The target is diphthamide biosynthesis protein 3, a small protein from the fungal group Dikarya. Its binding site is mostly strand and loop, mixing acidic side chains with tyrosines and prolines. The binder is a nanobody, numbered sequentially along its chain rather than by an antibody convention. All structures and binding outcomes here are computed, not measured.

Target sequence: MPVSYYDEIELEDMSYDEEKDLFHYPCPCGDRFEITRSQLKDAEDVARCPSCSLIIRVVFDPIDFEDDDEPPRNTVDTSSNSVVAAAA

Starting nanobody: QVQLVESGGGLVQPGGSLRLSCAASGFTISDYYMYWVRQAPGKGPEWLSHMNNKGTHIKYTDSVKGRFTISRDNAKNTLYLQMNSLKPDDTAVYYCVAIYDYPEMEMYWGQGTQVTVSS

Predicted starting complex, target first:
């Protein structure tokens, strides 16, 4: 059966929350769509809003989450690791 | 002080075109997710289109896809909605909405501009 997504979002366009180990994207309801790193490792590609029934499909490269492989180097020469990883 | 001001609304005949503008002040629009939302009388808000902060993702709802085009001009700090092939069903108040997502979500609405499509 077809699944009706509000949107399809590249994982690279989502924001990462280091403390909760999840990715998020704004929801029209005023909350955020969320998907955890663990869900992505399980090949789940649906981010859900905790406050409403909207969902988005997350577009990502499964290689980024394979246990035996290094993440792809699509942003190695940028400071995405230093910027995205707001560890401070 | 954050402010969004929409303009460009008005009365237009079916099949006509309008371009809405949303001038932002107090923030840089390329740091924000920018949305167009409309609300027709007796209906809930319809989130028509948005552009993410990086400009790498644009979404349109099915009812406007192919007829409306979202764009921005970072030098003018302004968001646009080009509306073509307008229909009476497009009659609504159109709002510009800006969302900043991290670390706390901030959402700002403009005052809206009326678009009326009638013959």
């Amino acid at each position: 059966m077809p699944v009706s997504y509000y949107d399809e979002i590249e994982l690279e366009d989502m924001s990462y929350d280091e403390e909760k180990d999840l990715f998020h994207y704004p929801c029209p309801c005023g909350d955020r769509f969320e998907i955890t790193r663990s869900q992505l490792k399980d090949a789940e590609d649906v981010a859900r809003c905790p406050s409403c029934s909207l969902i988005i499909r997350v577009v990502f490269d499964p290689i980024d989450f394979e246990d035996d492989d290094e993440p792809p180097r699509n942003t190695v020469d940028t400071s995405s690791n230093s910027v995205v990883a707001a560890a401070a | 002080q954050v402010q969004l001001v929409e303009s460009g609304g008005g009365l237009v005949q079916p099949g006509g075109s309008l371009r809405l503008s949303c001038a932002a002040s107090g923030f840089t629009i390329s740091d924000y997710y920018m949305y167009w939302v409309r609300q027709a009388p007796g209906k809930g808000p319809e989130w028509l289109s948005h552009m993410n902060n990086k400009g790498t993702h644009i979404k349109y709802t099915d009812s406007v896809k192919g007829r409306f085009t979202i764009s921005r001009d970072n030098a003018k700090n302004t968001l646009y909605l080009q509306m073509n092939s307008l229909k009476p069903d497009d009659t609504a108040v159109y709002y510009c909405v800006a969302i900043y997502d991290y670390p706390e979500m901030e959402m700002y609405w403009g005052q809206g501009t009326q678009v009326t499509v009638s013959s």

At the outset, the binder's CDR2 loop faces target residues Y6 to D13 and Y25, while CDR3 lies along H24 to R32. From CDR1, binder Y33 rests on target Y25 and P26, and framework residue W47 covers target P28. Each candidate is made from the parent sequence, meaning the best design so far, and compared with it.

Where Y35L, T56R and D101Y are made together, the binder's predicted affinity falls sharply, and no reliable pose emerges. Binder Y35 only grazes the target, but T56 hydrogen-bonds to target D13, and D101 bonds to target H24 and forms a salt bridge with R32. Replacing small polar partners with bulky ones could disrupt either spot.

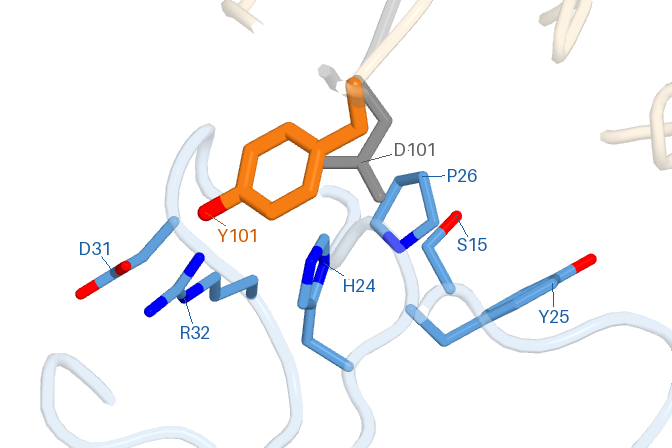
D101Y near target H24, P26 and R32, with the old side chain gray, the new one orange and target residues blue. Dashes in these pictures mark polar contacts in a single prediction; the discussion ignores those that don't recur across predictions.

Carrying K54D in CDR2, the binder is predicted to bind worse than the parent sequence. The lysine hydrogen-bonds to the backbone of target E12, whereas the mutant cannot be placed with confidence. Aspartate probably suffers from bringing negative charge toward an acidic stretch.

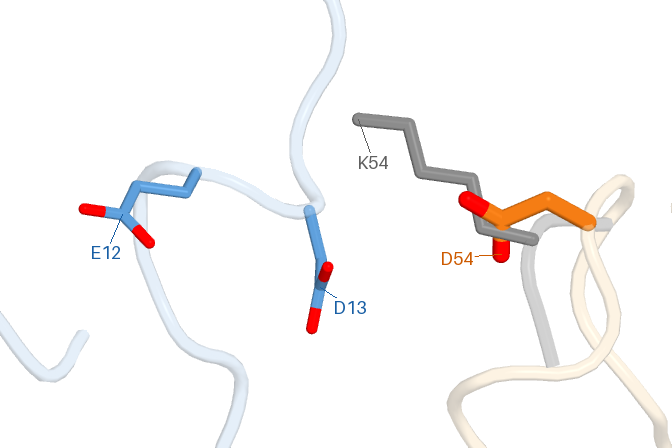
K54D beside target E12 and D13.

If you make K59R in CDR2, predicted binding goes up. Like lysine, arginine packs against target Y6 and D7 and bonds to the Y6 backbone, but it adds a hydrogen bond to the Y6 side chain. Its broader, donor-rich tip may explain the gain, even though binder M105 loses its packing on target D31. K59R joins the parent sequence.

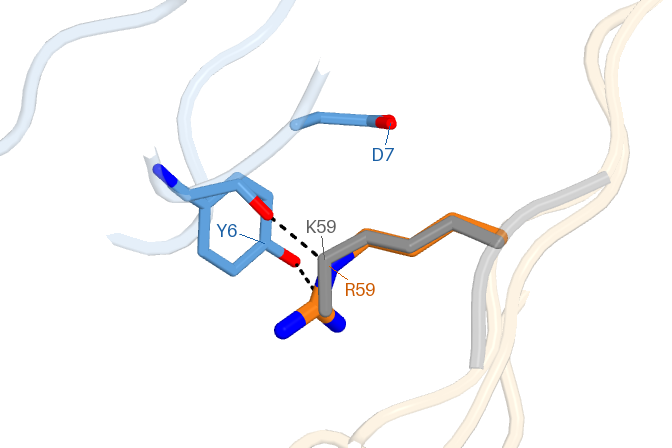
K59R beside target Y6 and D7.

In the computational screen, Y100S is predicted to leave binding about unchanged. Neither side chain at this CDR3 position holds a steady contact, so the ring seems dispensable. Elsewhere, the bond from binder K54 to the target E12 backbone reappears. The mutation is not kept.

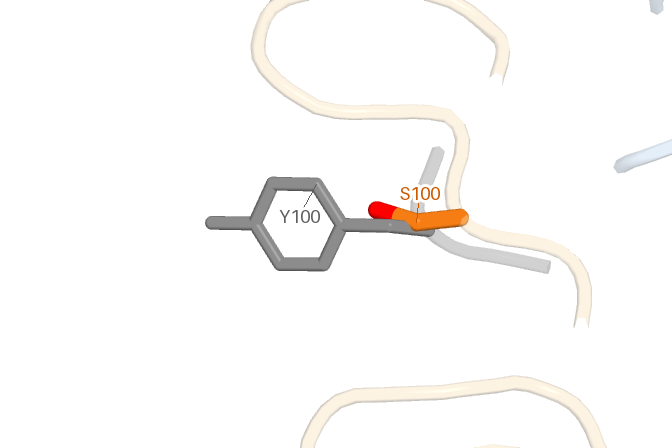
Y100S, with no target residue close enough to show.

The model says H57R greatly weakens the interface. This CDR2 histidine hydrogen-bonds to target D7 and packs against D7 and I9, while arginine yields no trustworthy pose. A positive charge looks attractive beside an aspartate, but the compact ring's fit apparently matters more.

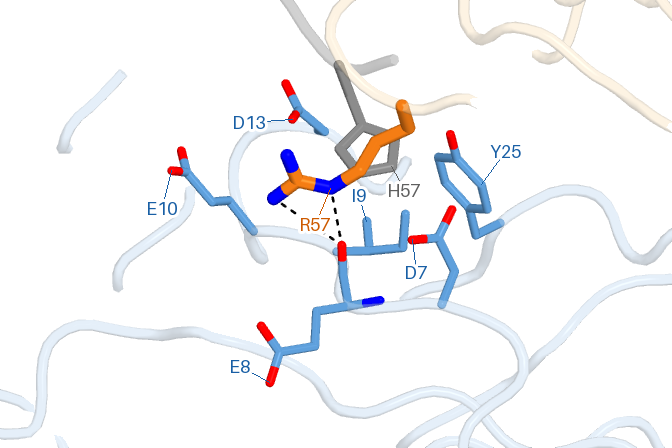
H57R among target D7, I9, D13 and Y25.

With Y33F, D101Y and P103L, the binder's predicted affinity drops steeply, leaving no dependable pose. In the parent sequence, Y33 packs on target Y25 and P26, D101 engages H24 and R32, and the P103 backbone bonds to R32. The mutations remove a hydroxyl, a charge and a proline's rigidity at once, so blame cannot be assigned.

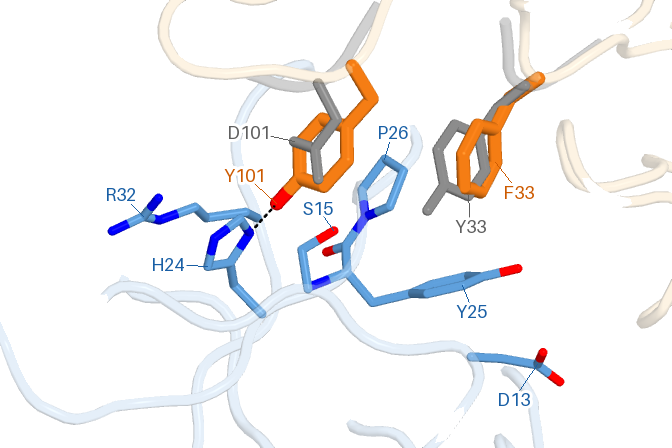
D101Y and Y33F near target H24, Y25, P26 and R32.

Carrying E104T, the binder is expected to bind much like the parent sequence. Both glutamate and threonine at this CDR3 position merely brush target R32, suggesting that the negative charge contributes little. The parent sequence stays as it is.

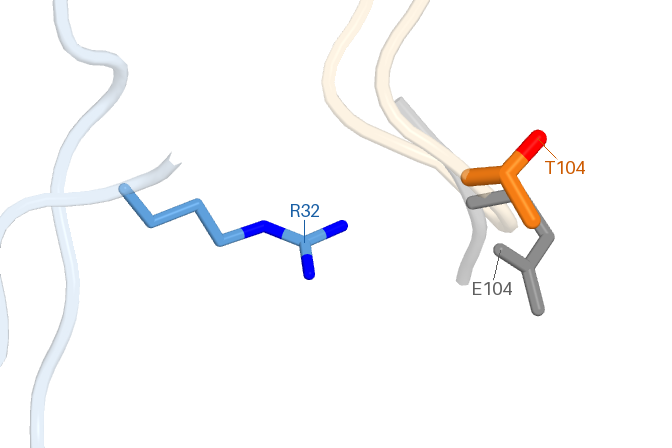
E104T beside target R32.

If you make H50M, R59V and I99W together, computed binding goes far down, and the pose becomes uncertain. Methionine cannot replace the hydrogen bond from binder H50 to target Y25, and valine lacks the donors that R59 offers Y6. Tryptophan may also crowd target P26, where I99 packs. Any of these could contribute.

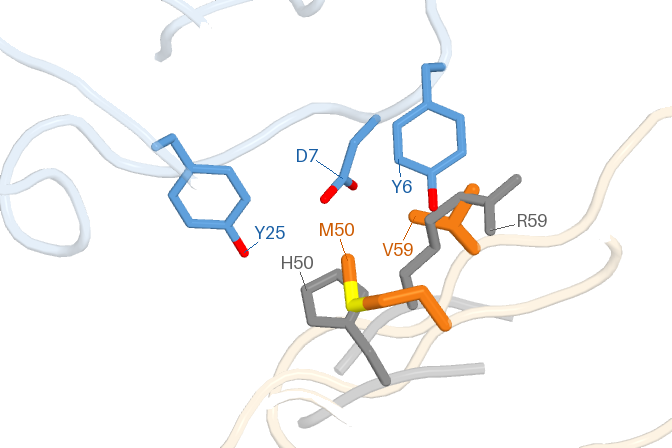
R59V and H50M near target Y6, D7 and Y25.

In the screen, N53D, Y100S and E104T together are predicted to strengthen binding greatly. None of the new side chains holds a steady target contact; before, only E104 grazed R32. The changes appear elsewhere. Binder D101 gains a hydrogen bond to target S15, Y102 now packs on R32, and M105 returns to D31. Meanwhile, I99 loosens from target P26, and D101 gives up its packing and backbone bond with R32.

One reading is that CDR3 settles into a better position. Y100S and E104T were each neutral alone, but the CDR2 mutation N53D is never tested alone, so the gain could come from it or from the combination. All three join K59R in the parent sequence.

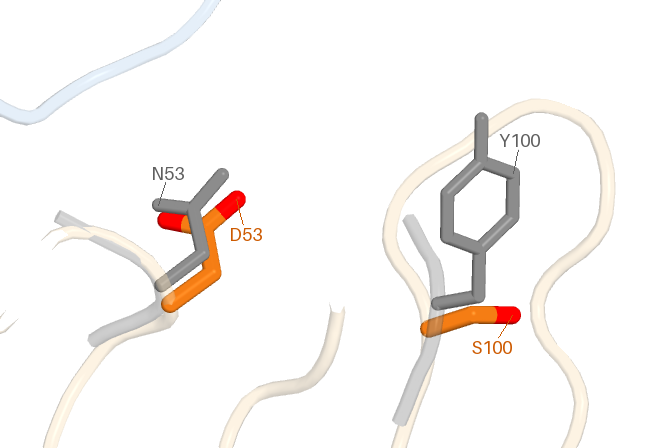
N53D and Y100S, with no target residue near enough to draw.

The model says R59G, I99R and Y102R severely weaken the interface, and it finds no convincing pose. Glycine strips away the side chain that holds target Y6 and D7. The new arginines put positive charge where binder I99 skims target P26 to P28 and where Y102 packs on H24 and R32, possibly repelling R32.

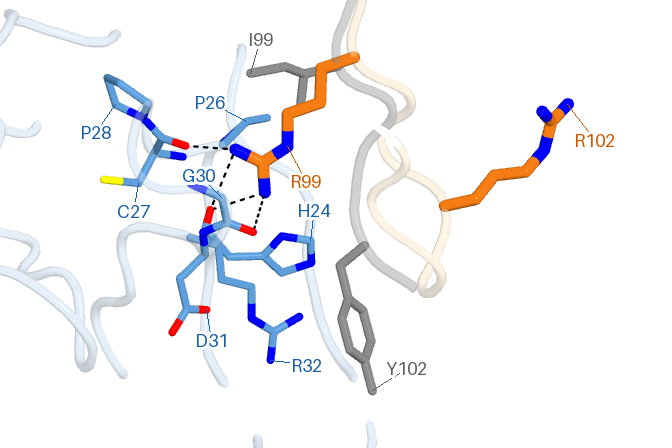
I99R and Y102R near target H24, P26, P28 and R32.

Where Y33F is made alone, predicted affinity falls a long way. Phenylalanine still packs on target Y25 and P26 as tyrosine does, so the contacts do not explain the loss. The hydroxyl is the only chemical difference, and it may support nearby polar groups or the shape of the binder's loops.

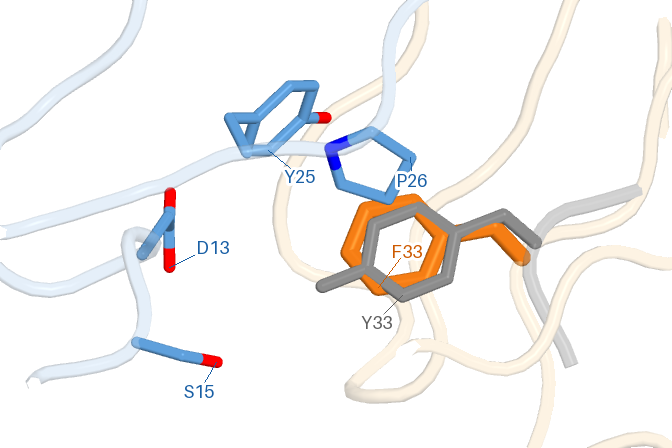
Y33F with target D13, S15, Y25 and P26.

Carrying H57R, M105N and M107Y, the binder is predicted to bind far worse than the parent sequence, with no settled pose. Beyond losing the histidine against target D7 and I9, it shortens the side chain packing on D31 and enlarges one that skims P28 and G30. H57R was damaging alone earlier, so this says little about the methionines.

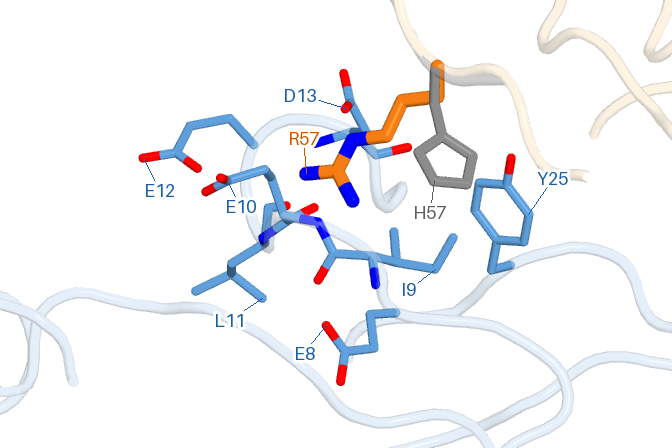
H57R near target I9, D13 and Y25, with the variant overlaid on the earlier design's pose.

If you make R59N, Y102F and M107H, expected binding drops heavily, and the binder's placement is unresolved. Asparagine is probably too short to reproduce the bonds from R59 to target Y6. Phenylalanine keeps the ring that meets target H24 and R32 but loses its hydroxyl, while histidine alters the light touch on P28 and G30. Their effects cannot be separated.

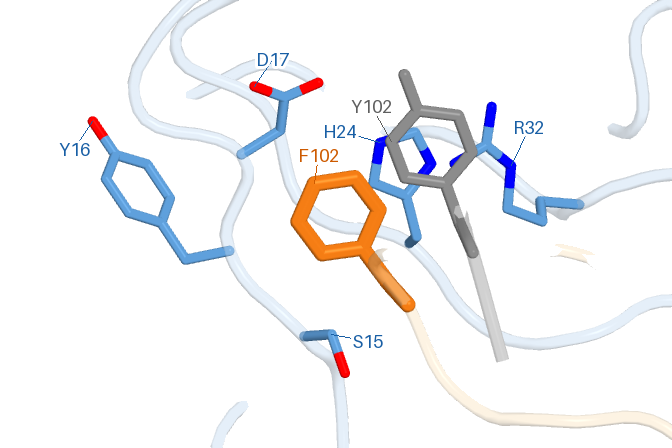
Y102F near target S15, D17, H24 and R32.

In the screen, H50N is predicted to weaken binding markedly. The CDR2 histidine hydrogen-bonds to target Y25, and asparagine gives no credible pose. Asparagine can form hydrogen bonds too, so the ring's reach and shape may be what counts.

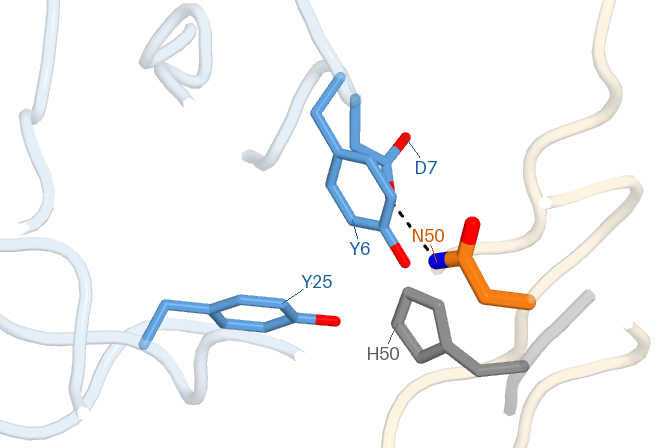
H50N near target Y6, D7 and Y25.

The model says H57R, D101S and M105Q together badly weaken the interface, leaving the pose in doubt. H57R again removes the ring against target D7 and I9 and could suffice to explain this. Serine also removes the carboxylate that bonds to target S15 and H24, and glutamine makes the side chain against D31 more polar.

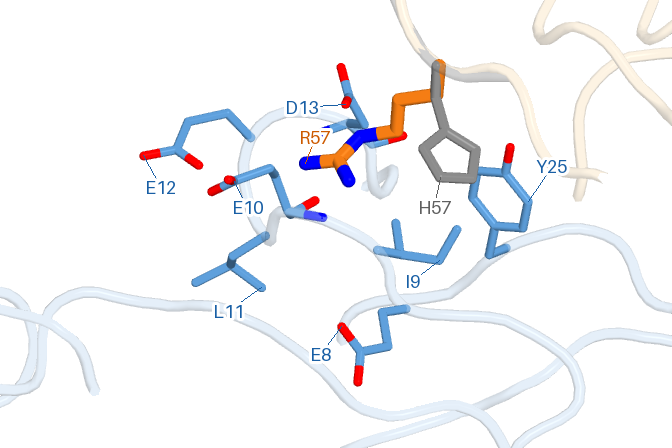
H57R near target I9, E12, D13 and Y25, with the variant placed on the earlier design's pose.

With H50W, the binder's predicted affinity plunges, and no pose is well supported. Tryptophan offers a ring and a donor, but its bulk probably prevents histidine's bond to target Y25. With both smaller and larger replacements faring poorly, this position appears to need a close fit.

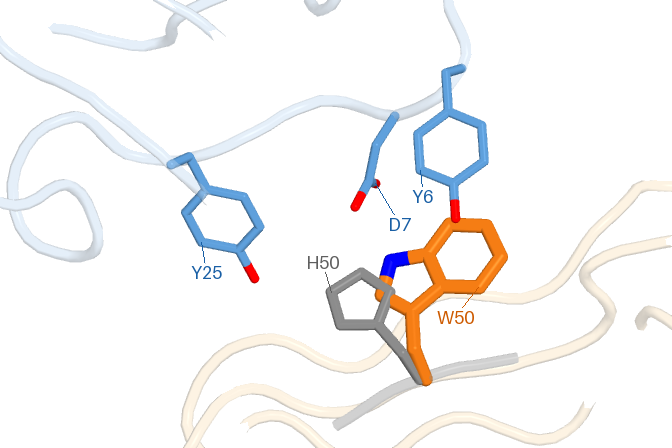
H50W near target Y6, D7 and Y25, with the variant superimposed on the earlier design's pose.

Carrying D101A, the binder is expected to bind much worse than the parent sequence and cannot be reliably positioned. Aspartate hydrogen-bonds to target S15 and H24 and packs on P26. Alanine adds no bulk, so the likely cause is the missing carboxylate, consistent with the losses in candidates carrying tyrosine or serine here.

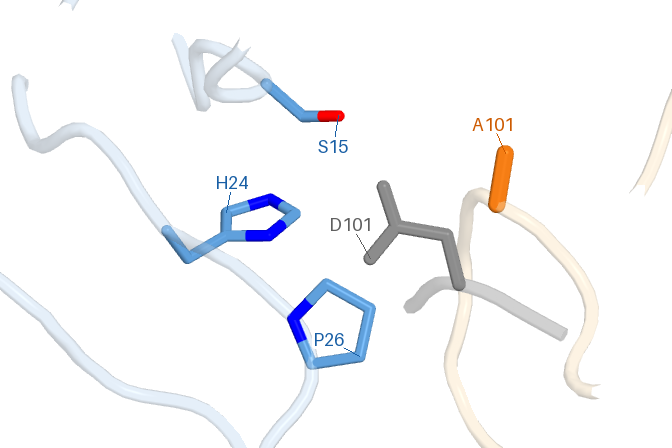
D101A beside target S15, H24 and P26.

If you make T56V, predicted binding goes down sharply, with no firm pose. Valine has nearly threonine's shape but puts a methyl in place of the hydroxyl that bonds to target D13. That points to the hydrogen bond as this CDR2 residue's main contribution.

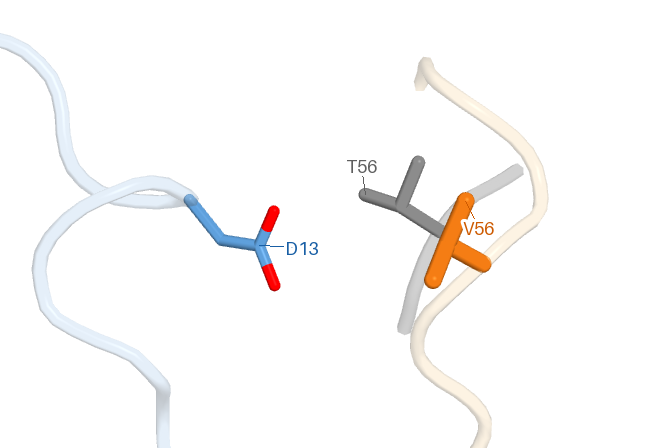
T56V beside target D13.

The best design overall carries N53D, K59R, Y100S and E104T. It is predicted to bind far better than the starting nanobody, although its modelled interface is only moderately confident.

Final sequence: QVQLVESGGGLVQPGGSLRLSCAASGFTISDYYMYWVRQAPGKGPEWLSHMNDKGTHIRYTDSVKGRFTISRDNAKNTLYLQMNSLKPDDTAVYYCVAISDYPTMEMYWGQGTQVTVSS

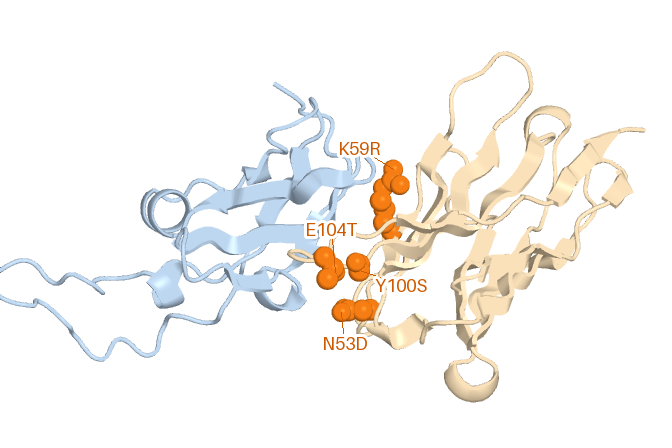
The whole final complex, with the target pale blue, the binder pale orange and side chains that differ from the start as orange spheres.

Against this target, the predictions favor precisely fitted polar side chains surrounded by aromatic packing. In the binder's CDR2, that means histidine at 50 for target Y25, threonine's hydroxyl at 56 for D13, histidine at 57 for D7 and I9, and arginine at 59 for Y6. In CDR3, they favor aspartate at 101 for target S15 and H24, and in CDR1, tyrosine with its hydroxyl at 33 against Y25 and P26. Binder W47, Y102 and M105 pack on target P28, H24 and R32, and D31 respectively, though none is tested alone.

The room for change seems to lie just outside the contacts, where binder D53, S100 and T104 are favored as a set. The predictions argue against aspartate at binder position 54, resizing the histidines, removing polar groups from 33, 56 or 101, and assuming that an acidic surface will welcome arginine wherever it is placed.